# Tuning a minibinder against an AMMECR1 domain protein

The starting design is a 75-residue minibinder that rests its first and third helices against an AMMECR1 domain-containing protein from unclassified Candidatus Gracilibacteria.

Target sequence: MHEVVRKTLQIYLRERRVLGHSDFPQDDLSYLNEKNAVFVTLYFGGKVIASQGRINCKKENTLYECVDLALACLTDPRFAENLKNPDLLDQINIRVDTFAPSSRRILRNISELNVRDEGIIFLSQNLGKLSVILPNMIKENPTSEAYFELAKQKAGISAELTNADYVIYALKTTVSSDF

Starting binder: MSEEEEEKELRKLVKKILKVLDELGITPEEFLKDEKLIKFFLNQVFRVLGKRKSKKAQKRLRKKLIKLIKEAANQ

Co-folded model of the target and the binder:
Amino acid sequence: MHEVVRKTLQIYLRERRVLGHSDFPQDDLSYLNEKNAVFVTLYFGGKVIASQGRINCKKENTLYECVDLALACLTDPRFAENLKNPDLLDQINIRVDTFAPSSRRILRNISELNVRDEGIIFLSQNLGKLSVILPNMIKENPTSEAYFELAKQKAGISAELTNADYVIYALKTTVSSDF
Amino acid sequence: MSEEEEEKELRKLVKKILKVLDELGITPEEFLKDEKLIKFFLNQVFRVLGKRKSKKAQKRLRKKLIKLIKEAANQ
């Protein structure tokens, strides 16, 4: 899956062409028969320079969802700040998370999170404030509380919340990466 | 707020709720079985409508919310 992202970015930056299913090898065509959620994370120099994803697949299939989200990464301000020269694309690292509906489970409280292999979907007190922290994104002292506070921070929430002010889900992902 | 104005605002909020459910990949049918999500969105409805959360108001708006979500599920 991370190869789909790399090829999509390379061809778009060179030719301004959006790839279709005929542009990918036979091994990638199984994604045409799936409709999974996709998150794309790009790294340069060990830091995140783009993160784009949807919890629910909006394109016809997982392959086209991945293509669309790869292109969406070009709109991240951190991408332009770090890749002034498209020739530097060779130096990025790519992570793609995919997840099926069955990987999501509602939590009564954050302590139910298995920090070893789960991420969090956080739906906050204002309609439309939603954030996602993918599995294994906190490397030092990964606690369920650290995931909760990071999800609040990404949603732009600094206030204390009562249990009625949010909903949290745990999720597992399948990871494809070049590192 | 008049009852008619309240109904208009509630329908706007239901549209926003349905958009969030769609972003999460949750069907209206699944939502109606999820007490925590119902309570969460009901709490947001009270906040937006500026109403006190009396037990009568909670029961009435909960019934209206569920009715409107069911209507959307049948369309």

On helix 1, binder Lys16, Val20 and Leu24 meet target Leu127, Leu123 and Leu130, respectively. On helix 3, binder Phe40 lies against target Leu123, Ser124, Asp165, Tyr166 and Val167. Salt bridges join binder Asp22 to target Lys58 and binder Arg47 to target Asp165.

Every structure here, and every gain, loss or tie, is computed rather than measured.

## Leu24Pro and Phe40Tyr

Q: Would Leu24Pro with Phe40Tyr help or hurt the interaction?

A: Hurt badly, the prediction says. The binder has no reliable placement, so contacts cannot explain the loss. Proline may distort helix 1, or tyrosine's hydroxyl may fit poorly.

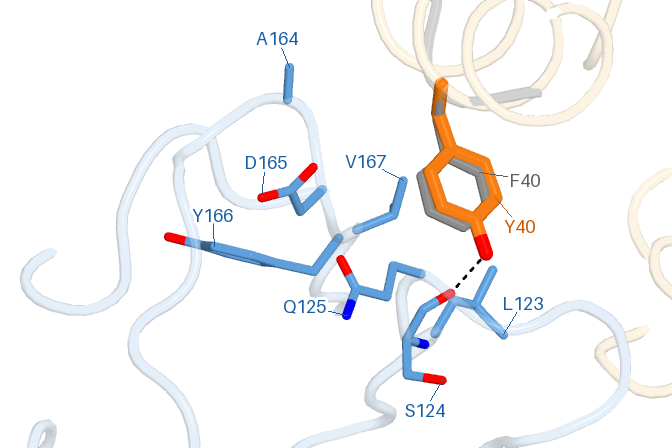
Phe40Tyr, with the old side chain gray, the new one orange, and target residues including Leu123 and Tyr166 blue. Each close-up shows one of several predicted models, with close polar atoms joined by dashes; only those that persist from model to model count as bonds in the text.

## Leu24Lys and Arg47Ile

Q: Can Leu24Lys with Arg47Ile be regarded as beneficial?

A: No, it is predicted to be highly detrimental, and the docking becomes uncertain. Placing a charge beside greasy target Leu130 may be costly, although the bridge to target Asp165 is also removed.

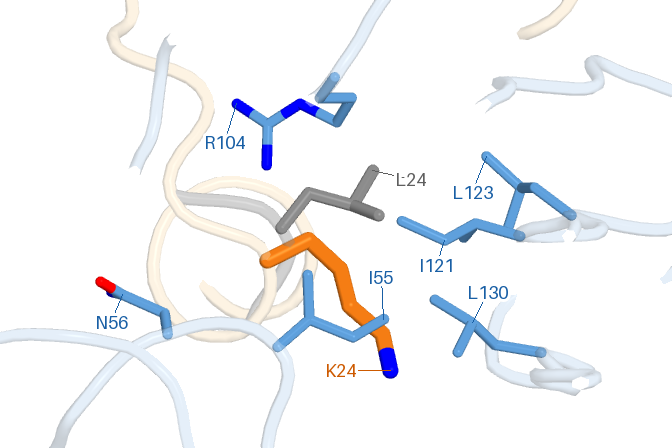
Leu24Lys, overlaid on the earlier pose near target Ile55 and Leu130.

## Leu37Ile

Q: Imagine changing the running best only by Leu37Ile. How would its affinity compare?

A: Predicted affinity is comparable, so leucine stays. It leans on target Val167, whereas isoleucine only grazes target Tyr169. New contacts elsewhere, including binder Glu30 pairing with target Arg104, may compensate.

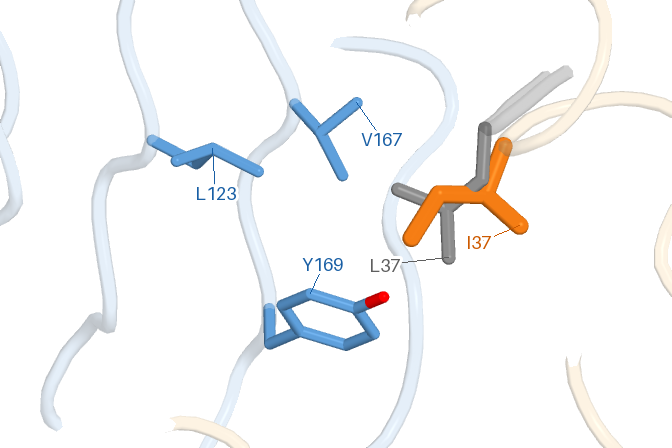
Leu37Ile beside target Val167 and Tyr169.

## Leu37Tyr and Phe40Asp

Q: Is binding preserved, improved or reduced following Leu37Tyr and Phe40Asp?

A: Modelled binding is greatly reduced, with no convincing arrangement. Both original side chains touch hydrophobic target Val167, where tyrosine's bulk or aspartate's charge could be unwelcome.

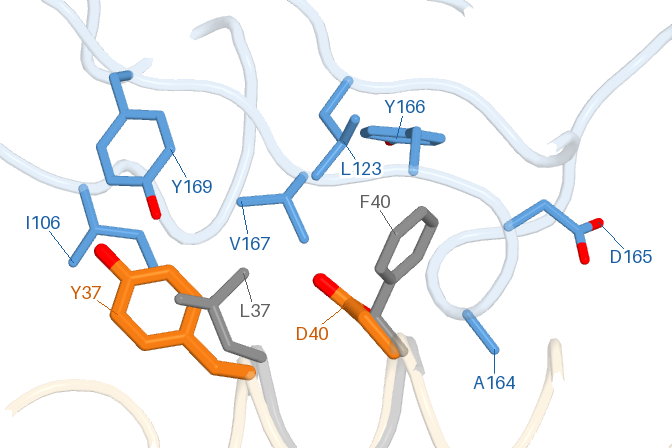
Leu37Tyr and Phe40Asp, overlaid on the earlier pose near target Leu123 and Val167.

## Leu24Met and Lys36Ile

Q: Is the variant with Leu24Met and Lys36Ile a weaker or stronger partner?

A: Stronger, by prediction, and it becomes the running best. Flexible binder Met24 keeps target Leu130 and also reaches target Ile55 and Tyr169. Binder Ile36 offers target Ile106 a nonpolar partner, giving up lysine's contact with target Val167 and hydrogen bonds to target Asn163. Binder Glu30 also pairs with target Arg104. Either mutation could be responsible.

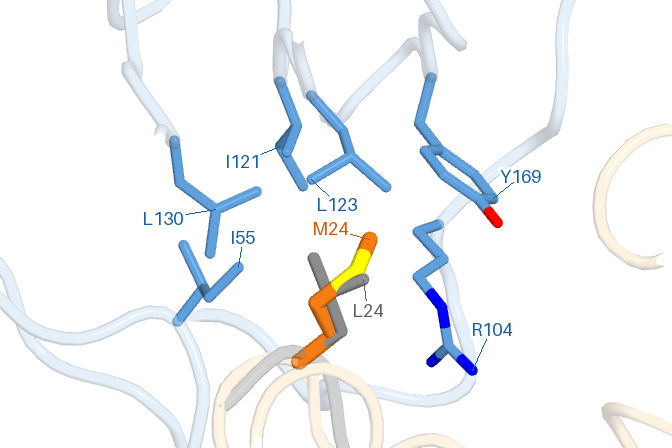
Leu24Met among target Ile55, Leu130 and Tyr169.

## Arg47Asn

Q: What's the verdict on Arg47Asn?

A: Neutral, with computed binding about unchanged, so arginine stays. The shorter asparagine loses the hydrogen bond to target Gln125 and salt bridge to target Asp165, suggesting these add little.

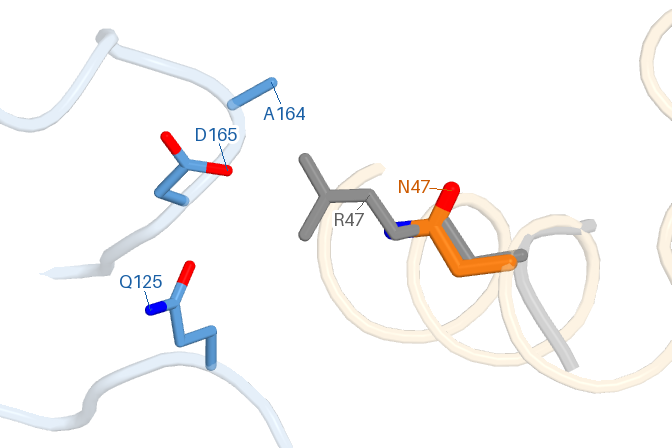
Arg47Asn near target Gln125 and Asp165.

## Arg47Tyr

Q: Would Arg47Tyr help or hurt?

A: Neither, really, in the prediction, and it is not kept. Tyrosine drops the same polar links and finds no lasting replacement. Competition from water may make those links cheap to lose.

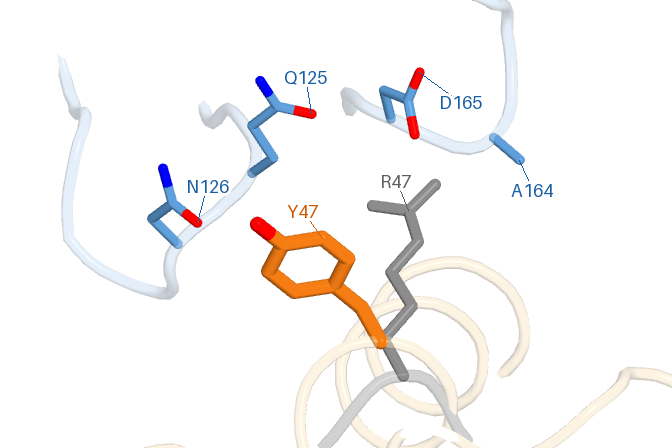
Arg47Tyr near target Gln125 and Asp165.

## Ile36Lys

Q: Does Ile36Lys count as beneficial for engaging the target?

A: No, it is predicted to be detrimental. The restored lysine touches target Val167 instead of Ile106. This reversal isolates binder position 36 and shows that isoleucine contributes, probably through its hydrophobic match with target Ile106.

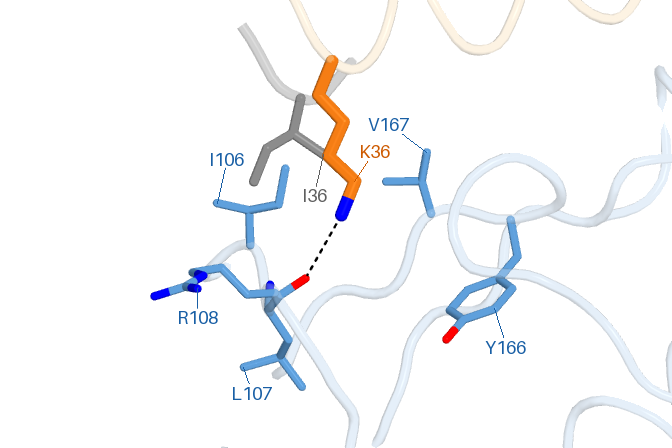
Ile36Lys beside target Ile106 and Val167.

## Leu13Gly and Leu37Lys

Q: Suppose the running best acquires Leu13Gly and Leu37Lys. How would affinity compare?

A: Much lower affinity is expected, and the binder's position is unresolved. Binder Leu13 only brushes target Leu127, but glycine could loosen helix 1. Lysine, meanwhile, brings charge to where leucine covered target Val167.

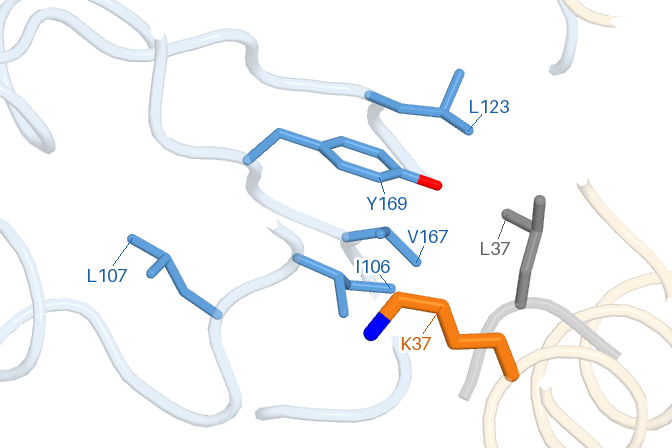
Leu37Lys, overlaid on the earlier pose near target Val167 and Tyr169.

## Asp34Gln and Phe40Gly

Q: Do Asp34Gln and Phe40Gly preserve, improve or reduce binding?

A: They sharply reduce predicted binding. Binder Gln34 turns a glancing contact with target Tyr169 into a hydrogen bond, but glycine vacates the whole patch around target Leu123 and Tyr166. Losing the ring probably outweighs the new bond.

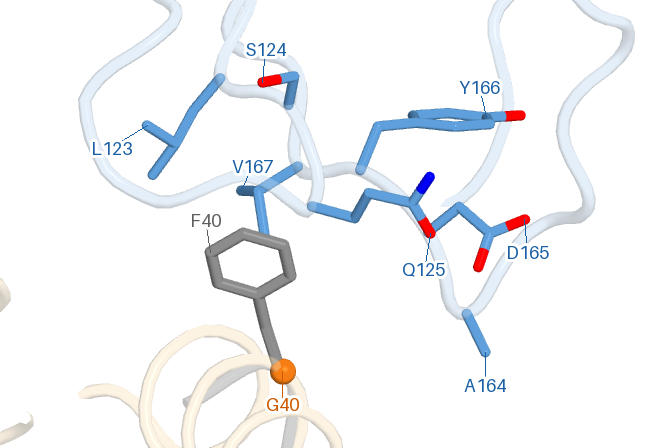
Phe40Gly facing target Leu123, Tyr166 and Val167.

## Met24Pro and Phe41Leu

Q: Do Met24Pro and Phe41Leu make a weaker or stronger partner?

A: Weaker, as modelled. Binder Pro24 keeps target Leu130 and forms a backbone hydrogen bond with target Ile55, but loses methionine's packing against target Ile55 and Tyr169. Binder Leu41 lets go of target Leu127. Neighbouring contacts also rearrange, so the blame is hard to divide.

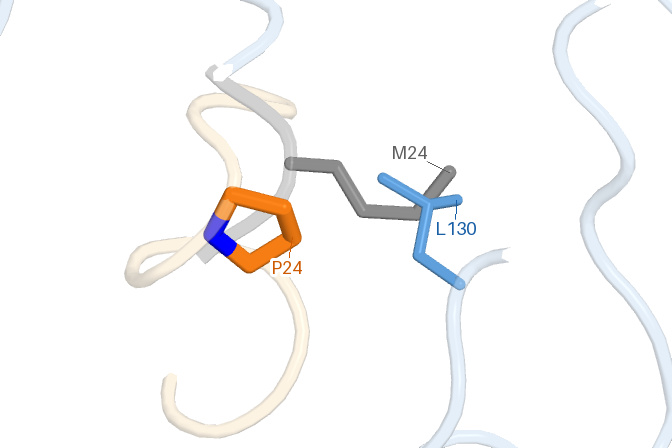
Met24Pro near target Leu130, with the old binder overlaid on the new pose.

## Glu23Arg and Phe40Met

Q: What's the verdict on Glu23Arg with Phe40Met?

A: Very unfavourable, with far weaker predicted binding and no trustworthy placement. Arginine might repel nearby target Lys58, while methionine may be a poor substitute for a flat, rigid ring.

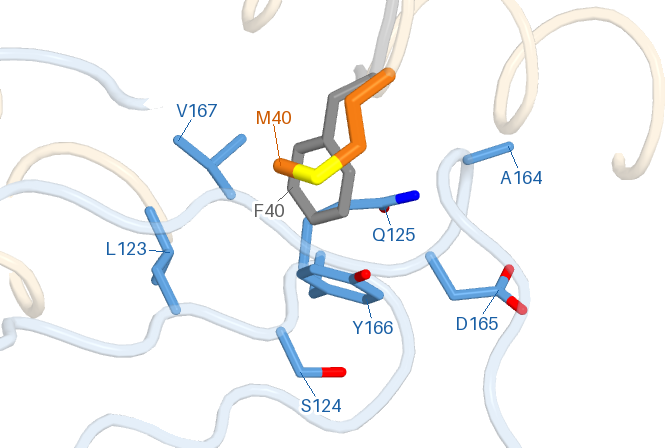
Phe40Met near target Leu123, Tyr166 and Val167.

## Glu23Ser and Phe40Val

Q: Would Glu23Ser with Phe40Val help or hurt?

A: Hurt, according to the calculation. Binder position 23 stays peripheral, while the small valine retains only target Tyr166 and Val167 from the ring's footprint. That shrinkage is the likelier cause, even though binder Phe41 now reaches target Leu123.

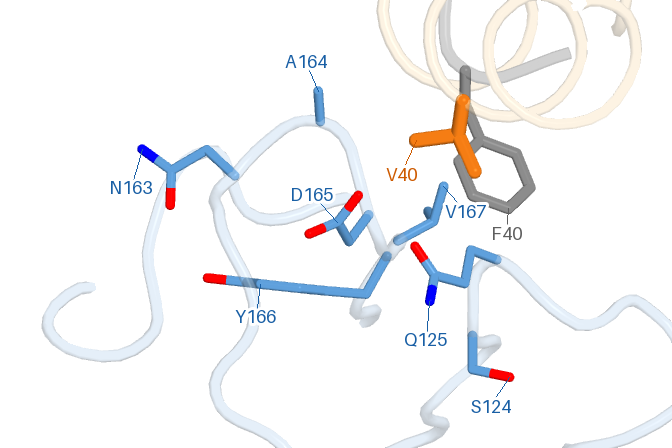
Phe40Val beside target Tyr166 and Val167.

## Lys16Phe and Phe41Tyr

Q: Can Lys16Phe with Phe41Tyr be considered beneficial?

A: No, the pair is predicted to be inconsequential and is left behind. Both positions touch target Leu127 before and after, so the new rings seem to add little. Binder Val20 also slips off target Leu123.

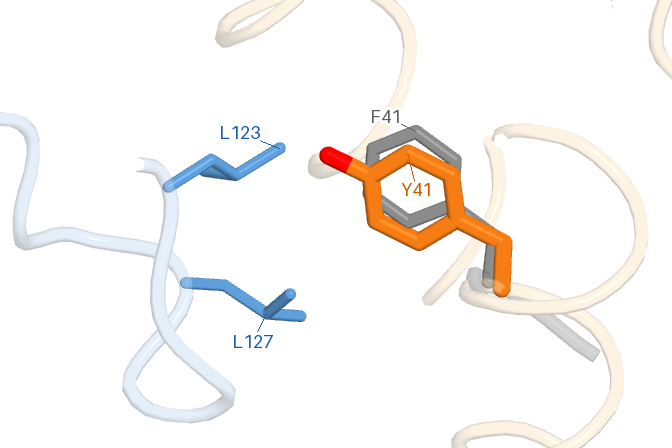
Phe41Tyr beside target Leu123 and Leu127.

## Phe40Ile and Arg47Ser

Q: Picture the running best with Phe40Ile and Arg47Ser. How would affinity compare?

A: Computed affinity is far lower. Isoleucine picks up target Ala164 but abandons target Leu123, Ser124 and Val167, and serine loses arginine's polar links. Since binder Arg47 was replaceable on its own, the missing ring is the main suspect.

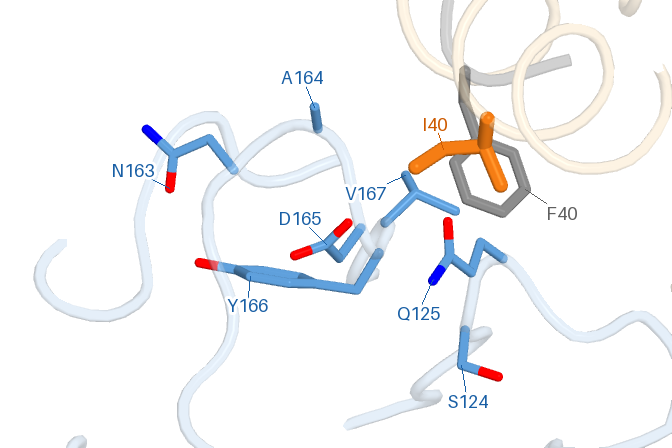
Phe40Ile near target Gln125, Ala164 and Tyr166.

## Ser54Thr

Q: Is binding preserved, improved or reduced following Ser54Thr?

A: Improved, in the prediction, so threonine joins the running best. Neither residue at this binder loop position holds a persistent contact with the target, leaving the gain unexplained.

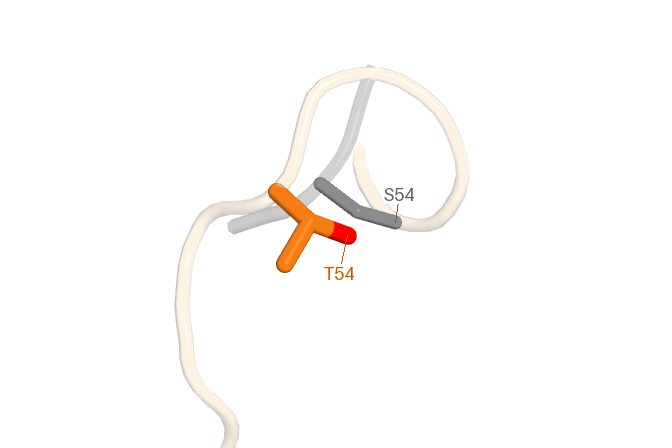
Ser54Thr, with no target residue close enough to draw.

## Phe40Pro and Arg47Tyr

Q: Is the variant with Phe40Pro and Arg47Tyr a weaker or stronger partner?

A: Much weaker, by prediction, with no dependable binding geometry. Arg47Tyr alone was neutral, which points toward proline: it removes the aromatic surface and may kink helix 3.

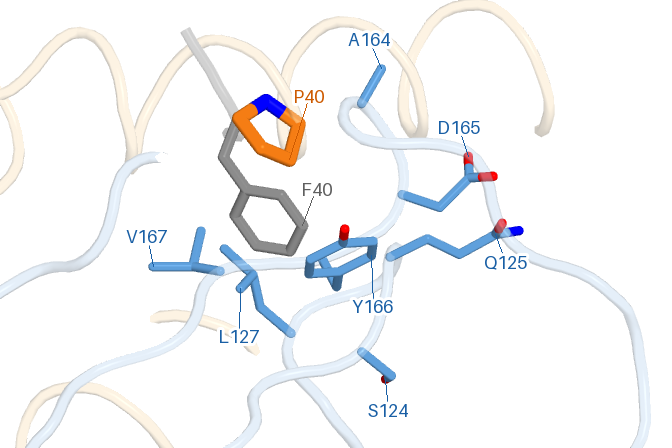
Phe40Pro near target Ser124, Tyr166 and Val167.

## Val20Ile and Asn43His

Q: What's the verdict on Val20Ile with Asn43His?

A: Favourable: predicted binding improves, and both are kept. Binder Ile20 meets target Leu123 and Leu127 as valine did, with more hydrocarbon to offer. Binder His43 settles against target Ala164, which asparagine only skimmed, and hydrogen-bonds to target Asp165. Either could explain the gain, which comes despite losses such as binder Glu30's bridge to target Arg104.

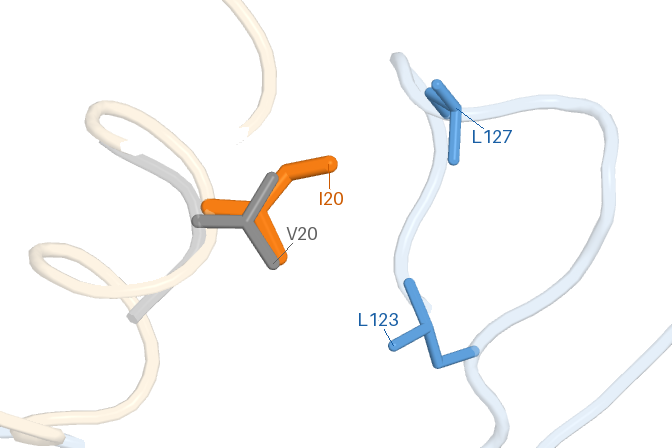
Val20Ile beside target Leu123 and Leu127.

## What this target wants

The best design carries Val20Ile, Leu24Met, Lys36Ile, Asn43His and Ser54Thr, and is predicted to bind far better than the start.

Final binder: MSEEEEEKELRKLVKKILKILDEMGITPEEFLKDEILIKFFLHQVFRVLGKRKTKKAQKRLRKKLIKLIKEAANQ

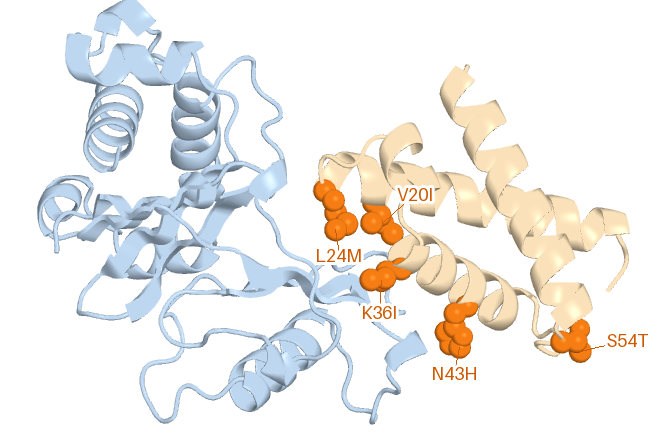
The final complex, with the target pale blue, the binder pale orange and the mutated side chains as orange spheres.

The predictions favour broad hydrophobic coverage centred on binder Phe40, which spans the target strands carrying Leu123 and Val167. Every variant replacing it fares worse, although each also carries another mutation. Around it, they favour binder Met24 reaching target Ile55, Leu130 and Tyr169, binder Ile36 on target Ile106, and binder Leu37 on target Val167. Binder Ile20 and His43 are favoured as a pair, combining nonpolar bulk with a hydrogen bond.

Binder Asp22's bridge to target Lys58 is present at both start and finish but untested, while binder position 47 tolerates losing its charge. Threonine is preferred at binder position 54, for unclear reasons.

On the binder, the predictions argue against replacing Phe40 or returning lysine to position 36. More tentatively, since the evidence comes from paired mutations, they discourage lysine at positions 24 and 37, and proline or glycine within the contacting helices.